How does a small helical protein grip a surface where greasy side chains sit among charged ones? The target, a GreA/GreB transcription elongation factor C-terminal domain-containing protein from Oceanospirillales, offers leucines on strands and a loop, flanked by arginines and glutamates. A binder has to cover the nonpolar patch without stranding charges away from water.

The target sequence is: MNKHALKDALLAALDAEINAALSSASTAHATASDANNKPENKYDTLALEAAYLAHGQSERILELQQRRIQLARWPIPVIEQDDVIRLGACITLIADDDTERTVFIAPVGGHQIESHGIKILVVSPDTPLAKVLIGKSLDDEAALTLSGRKQNWQITDIN

The starting binder, a 63-residue minibinder, is: SDEEEILAYLFKKYGGNPEGNRAMVFDLKARGYSKEEIKEFLMMRGLTEKDAERYVREVFSLQ

Here is the predicted structure of the unmutated complex.
């Protein structure tokens, strides 16, 4: 597993998300500015809605930029098969129905990336999936229950 | 169960990116799942609660 390539793909995904958020914020900000420069009552509601959208996108952009900085500065640890799962581990999970899933635990997650034809789910440590995996060892089972829905996994690879 | 099969199918169908996440929310909404259920399905996919709530809010505010 080339974890540096995974980190680079994740940085690219964050950059794309930041650029999309910037584009949306620019459009909302332009709409709010136009309405504010035309103080007609029929545009007051539109200007308020546009200002709320622009503010929300600005907070999201700051959040995404912080995630990008955190990820870029993160040194990828070396993880061995006999290590407990921790930040930086790439894990293969097998479900009860033999469905396979590959998970990478990184400081920033919520993306699925592809490496050599394999889809890799990237999760941060504060997610429910990462919480049930961290501290587990090869051949352990992990169970995730949300809203009464349970998924069971066996850990078949750690690297 | 039928629900587990549906979720596995949807997790494969939609990419793990903003467009895929929104499309999955639309599909789950059309299947009759509630906002809370959809939020938790996104969290099972590995999103934080904050990001899952954002996707649900975005899609449901369009309808």
């Amino acid at each position: 597993m080339n974890k540096h390539a995974l980190k680079d793909a994740l940085l690219a995904a964050l950059d794309a998300e930041i650029n999309a958020a910037l584009s949306s914020a620019s459009t909302a900000h332009a709409t709010a500015s136009d309405a504010n420069n035309k103080p007609e009552n029929k545009y007051d509601t539109l200007a308020l809605e546009a200002a709320y959208l622009a503010h929300g996108q600005s907070e999201r952009i700051l959040e995404l930029q912080q995630r990008r900085i955190q990820l870029a500065r993160w040194p990828i640890p070396v993880i061995e098969q006999d290590d407990v799962i921790r930040l930086g581990a790439c894990i293969t999970l097998i479900a009860d129905d033999d469905t396979e899933r590959t998970v990478f635990i990184a400081p920033v997650g919520g993306h699925q990336i592809e490496s050599h034809g394999i889809k890799i789910l990237v999760v941060s440590p504060d997610t429910p999936l990462a919480k049930v995996l961290i501290g587990k060892s090869l051949d352990d089972e992990a169970a995730l229950t949300l809203s009464g829905r349970k998924q069971n996994w066996q850990i078949t690879d750690i690297n | 169960s039928d629900e587990e099969e549906i979720l596995a199918y949807l997790f494969k169908k939609y990419g793990g990116n903003p467009e895929g996440n929104r499309a999955m929310v639309f599909d789950l909404k059309a299947r009759g799942y509630s906002k809370e259920e959809i939020k938790e399905f996104l969290m099972m996919r590995g999103l934080t609660e904050k990001d899952a709530e954002r996707y649900v809010r975005e899609v449901f505010s369009l309808q």

Every structure here is computed, and each verdict rests on a prediction about the interface, with no affinity measured. Replacements are always in the binder, and each mutant is compared with the running best, initially the starting design.

What does M44E/L47F do, given that the binder's M44, in helix 3, rests on target L146 and Q151, and its loop residue L47 lies against target G110? The pair is predicted to destabilize the complex. No reliable binding pose emerges. Burying a carboxylate against leucine is probably costly, though the bulkier F47 could also be responsible.

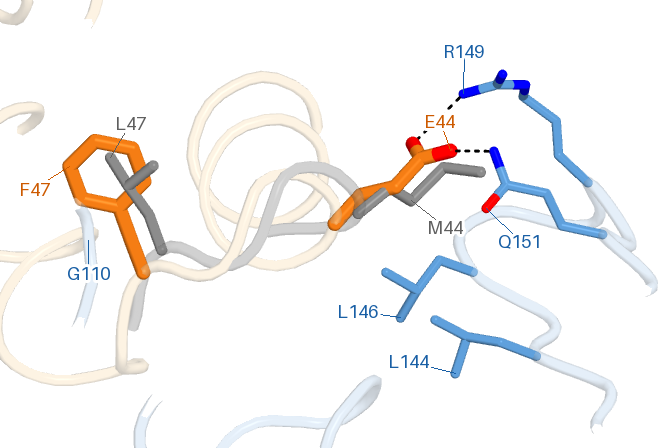
M44E/L47F near target G110, L144, L146, R149 and Q151, with old side chains in gray, new ones in orange and target residues in blue. Throughout, dashed lines are the polar contacts of just the one model drawn; some don't hold up in repeat predictions, and the text doesn't count them.

How does E37R/E40D/D51G fare? The binder's E37 forms a salt bridge with target R149, and E40 hydrogen-bonds to target S147. D51, in helix 4, pairs with target R67 while lying near E63. This mutant is also expected to destabilize the complex, and its placement is uncertain. R37 would face a like charge and glycine cannot form a salt bridge, but the three effects cannot be separated.

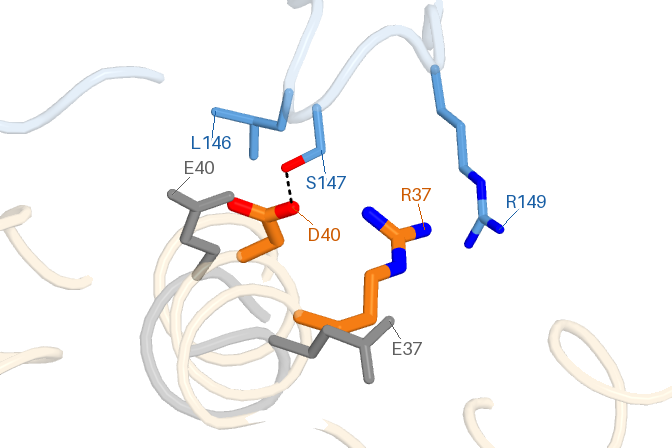
E40D and E37R beside target L146, S147 and R149.

What about G16D, at a binder loop glycine that makes a backbone-to-backbone hydrogen bond with target Q112? On its own, it is predicted to destabilize the complex. The model cannot settle on a pose. A loop this close to the target's strand may have little room for a charged group that needs water around it.

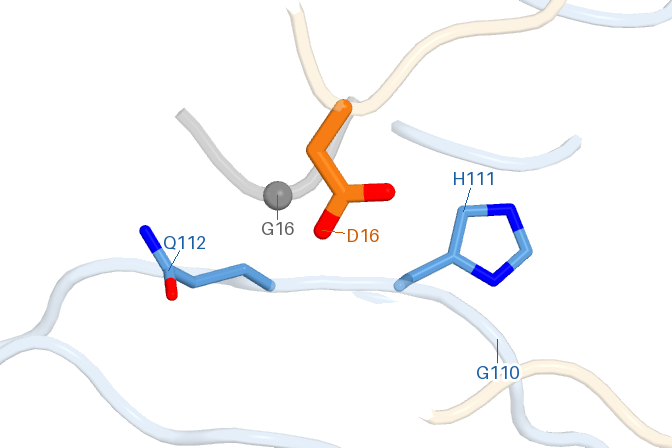
G16D beside target G110, H111 and Q112.

What follows from E40K/Y55R, which reverses the binder's charge beside target S147 and replaces a helix 4 tyrosine that grazes target E17? The prediction is a destabilized complex, with no trustworthy pose. Lysine may be unwelcome near target R149, or the tyrosine may support the binder's own fold.

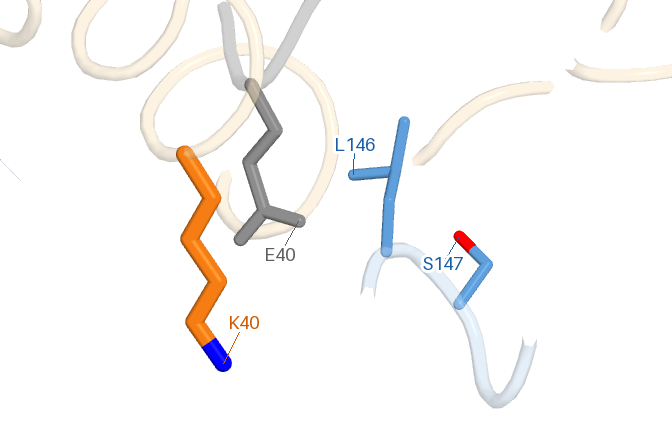
E40K beside target L146 and S147.

And N21D/E40S, where the binder's N21, in helix 2, only brushes target G110, and E40 is again the partner of target S147? Predicted stability is essentially unchanged, and the starting design remains the running best. The pose is unreliable, so this is only weak evidence that position 40 can do without glutamate.

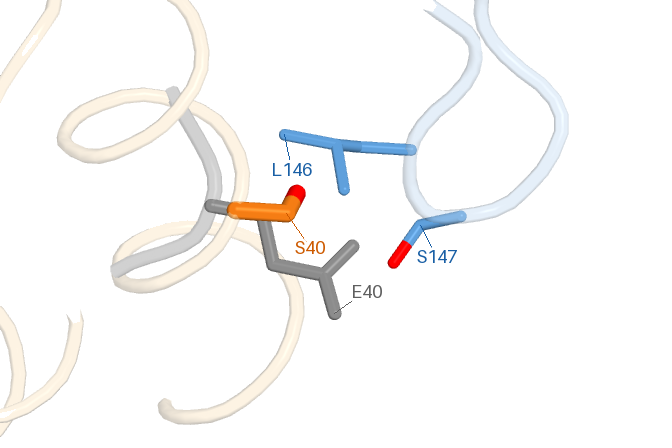
E40S beside target L146 and S147.

How does the complex respond to G16N/M43T, which alters the binder's glycine at target Q112 and a helix 3 methionine lying on target P128? The calculation says it is destabilized. Again the binder has no dependable placement. Asparagine may crowd the loop, or the short, branched threonine may fall short of the proline.

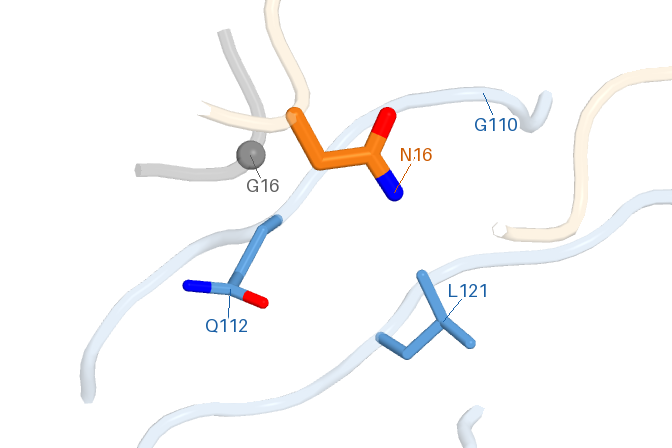
G16N near target G110, Q112 and L121.

Consider G16D/E40K/M44K: what happens when the binder's contacts with target Q112, with S147, and with L146 and Q151 are all altered together? The mutant is predicted to destabilize the complex and yields no convincing pose. G16D was unfavorable alone, so little can be concluded about the lysines, although a charge on the leucine patch is a plausible further cost.

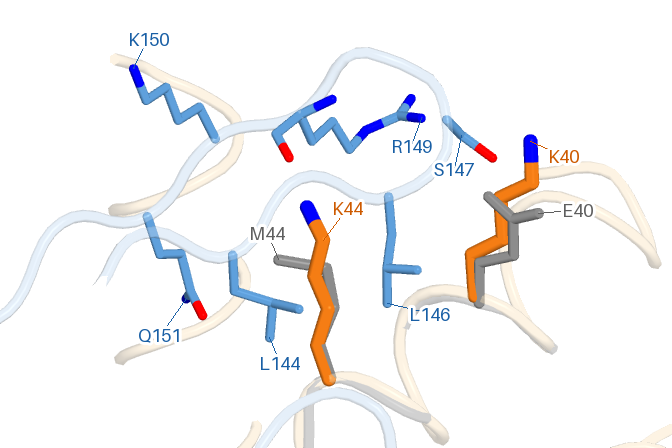
M44K and E40K, laid onto the earlier design's pose, near target L144, L146, S147 and R149.

What does F11E bring to helix 1, where the binder's phenylalanine makes only glancing contact with target R101? It leaves the predicted stability about where it was and is not carried forward. E11 does form a salt bridge with R101, but an exposed ion pair may gain little more than it pays in lost hydration.

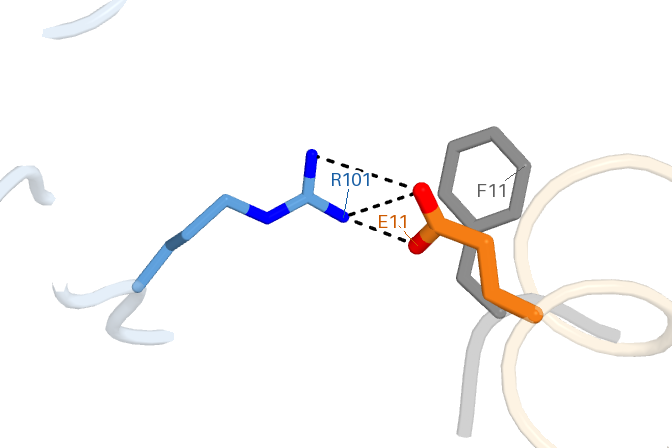
F11E beside target R101.

Now take G16A/E40D: what comes of adding a methyl group to the binder loop at target Q112 and shortening the acid at target S147? This pair is predicted to stabilize the complex and becomes the running best. A16 keeps the backbone hydrogen bond, while D40 still hydrogen-bonds to S147 and now also rests on target L146. Elsewhere, binder D51 gains a salt bridge with target R60, and binder R22 no longer lies near that like charge.

The shorter acid may let helix 3 sit more snugly, and alanine may fit where aspartate did not, but neither replacement is tested alone. E40D also appeared in an unfavorable mutant earlier, a reminder that a group's result need not apply to each member.

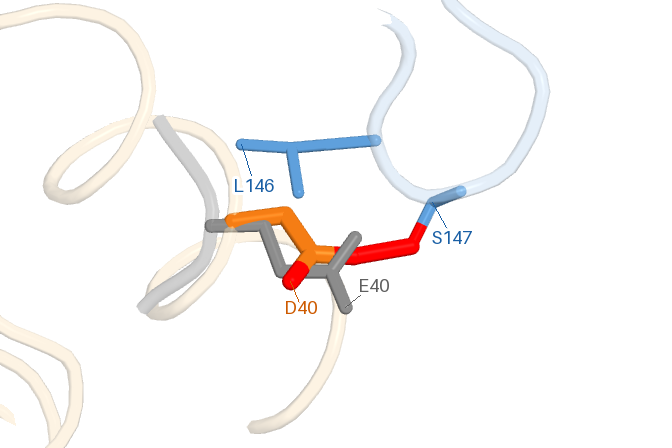
E40D beside target L146 and S147.

Does F26R matter, at a binder helix 2 position with no lasting target contact? It is predicted to stabilize the complex, so it is kept. R26 makes no lasting contact either, and the interface offers no explanation.

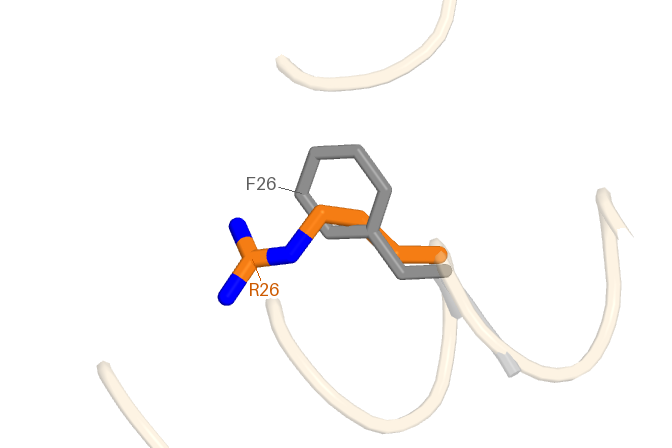
F26R, with no target residue close enough to be drawn.

What is the effect of T48S, which removes a methyl group from a binder loop residue skimming target S124, D126 and T127? The modelled complex is stabilized, and this mutant takes over as the running best. S48 skims only D126 and T127, while binder M43 gains contact with target L146. The smaller residue may allow the neighboring helix to settle onto the leucine.

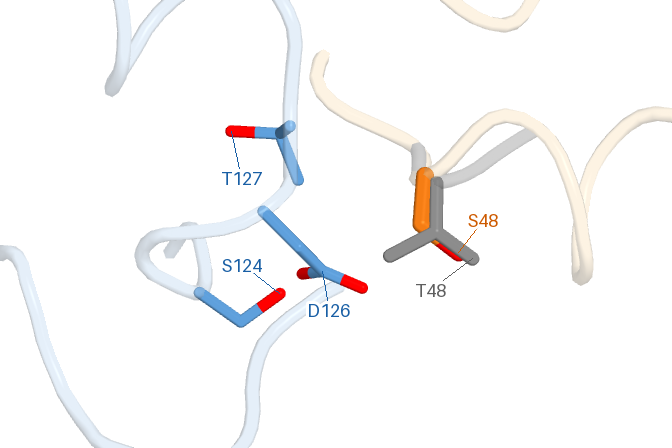
T48S near target S124, D126 and T127.

How about M24Y/F41L/S61A, where the binder's F41, in helix 3, leans on target R149, and M24 and S61 have no steady partners on the target? Together they are predicted to stabilize the complex, and all three are carried forward.

Y24 and A61 stay clear of the target, and L41 touches R149 only lightly. Binder M44 extends its contact to target L144, while binder E3 loses packing against R149 and D40 loses a hydrogen bond to the S147 backbone. Fuller coverage of the leucines may outweigh those losses, though no single replacement can be credited.

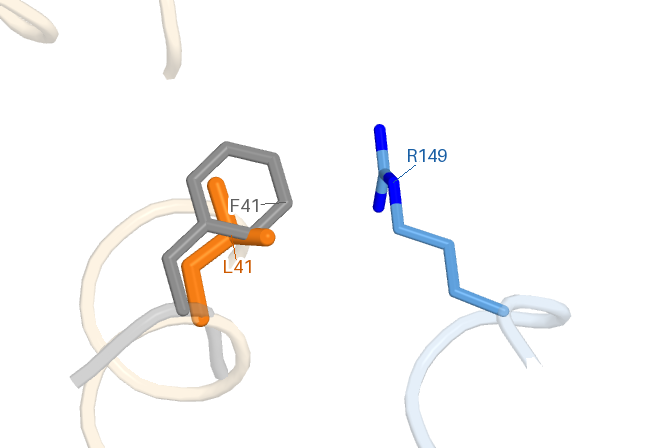
F41L beside target R149.

What does D40N/R54K/R57N do? The binder's D40 sits on target L146 and S147. Its R54, in helix 4, lies against target R60 and pairs with E63, while R57 has no regular target contact. The mutant is predicted to destabilize the complex severely.

N40 keeps the hydrogen bond to S147 but leaves L146. K54 still pairs with E63, but loses the packing on R60 and approaches the like charge of target R67. Binder D51 loses its salt bridge with R60, and binder R22 is back near that arginine. Several gains that came with G16A/E40D are thus undone, which may explain the drop without identifying the replacement responsible.

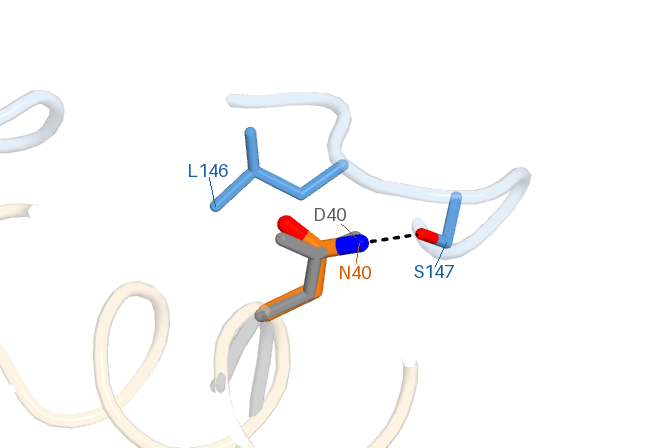
D40N beside target L146 and S147.

What of F11S, now that the binder's F11 lies against target R101 in the running best? The replacement is predicted to stabilize the complex and is retained. S11 has no persistent target contact, so the contacts do not account for the gain. Together with the neutral F11E, this suggests that the aromatic ring is dispensable.

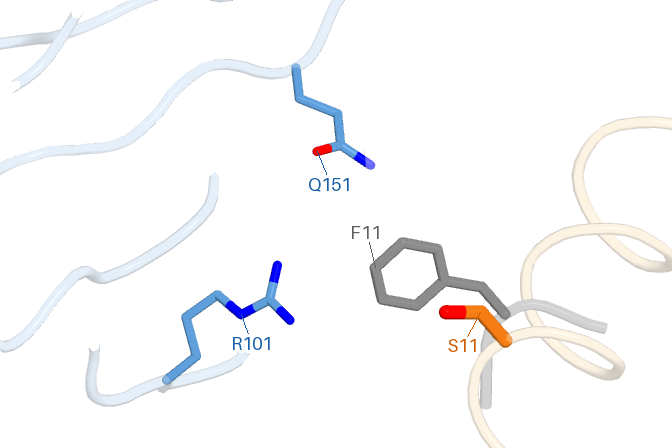
F11S near target R101 and Q151.

Where does N21D/M44I lead, with the binder's N21 just reaching target G110 and M44 spread over target L144, L146 and Q151? The expected effect is to destabilize the complex. D21 still only grazes G110, while I44 keeps L146 and Q151 but trades L144 for target R149. N21D was part of a neutral mutant earlier, so suspicion leans toward isoleucine, which is nonpolar but lacks methionine's flexible reach.

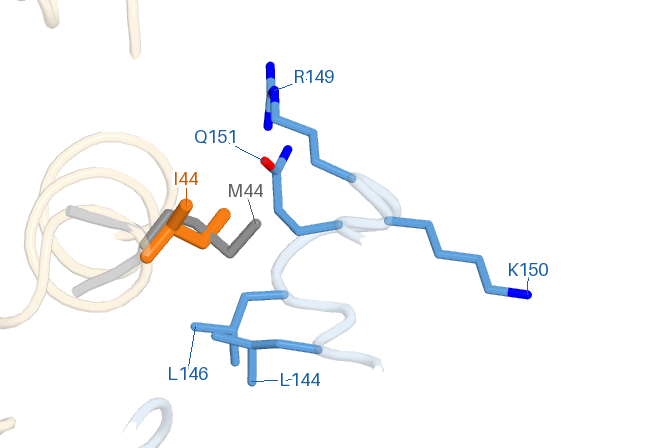
M44I among target L144, L146, R149, K150 and Q151.

What happens with D40E/Y55A, which lengthens the binder's acid at target L146 and S147 and trims the tyrosine at the edge of target E17? A large destabilization of the complex is predicted, and no credible pose remains. Glutamate may no longer suit the adjusted interface. It was compatible with the starting pose, however, and both mutants lacking Y55 fared poorly, so the tyrosine may matter more than its light contact suggests.

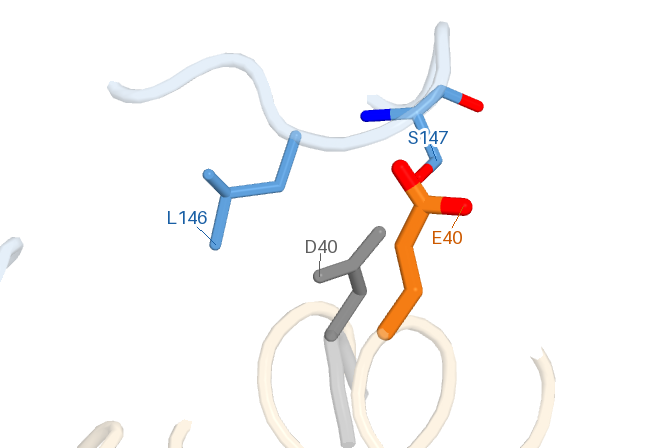
D40E, laid onto the earlier design's pose, beside target L146 and S147.

The best design overall is therefore the F11S mutant, which carries F11S/G16A/M24Y/F26R/E40D/F41L/T48S/S61A. Its interface is modelled with confidence, and it is predicted to form a far more stable complex than the starting design.

Its sequence is: SDEEEILAYLSKKYGANPEGNRAYVRDLKARGYSKEEIKDLLMMRGLSEKDAERYVREVFALQ

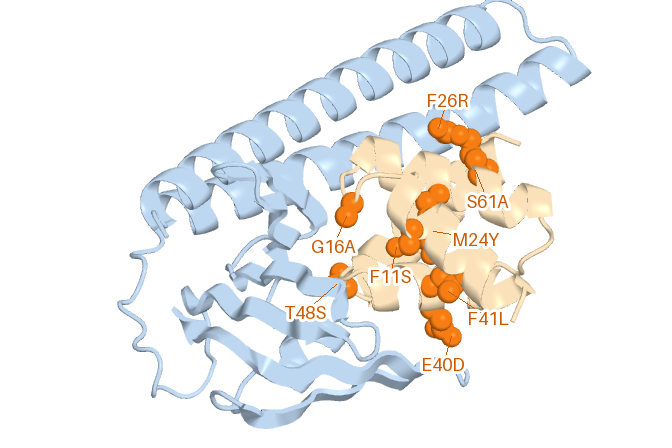
The whole final complex, with the target in pale blue, the binder in pale orange and side chains that differ from the start as orange spheres.

What, then, does this target want? The predictions favor long, flexible nonpolar side chains on binder helix 3, with M43 on target P128 and L146, and M44 across L144, L146 and Q151. Beside them, they favor a short acid at binder position 40, hydrogen-bonding to target S147. A small nonpolar residue at binder position 16 preserves the backbone bond to target Q112, while binder P18 rests on target E17 and H111.

Around this core, the favored design matches charges. Binder E3 and E37 pair with target R149, which L41 also touches. Binder D51 pairs with target R60 and R67, and K50 with E63, while R54 lies against R60. Serine is preferred at binder positions 11 and 48, and arginine at 26.

The clearest thing to avoid is aspartate at binder position 16. With less certainty, because these replacements came in groups, the predictions also disfavor charged or β-branched residues at 44, threonine at 43, lysine or asparagine at 40, and the loss of Y55 or of the acids facing the target's arginines.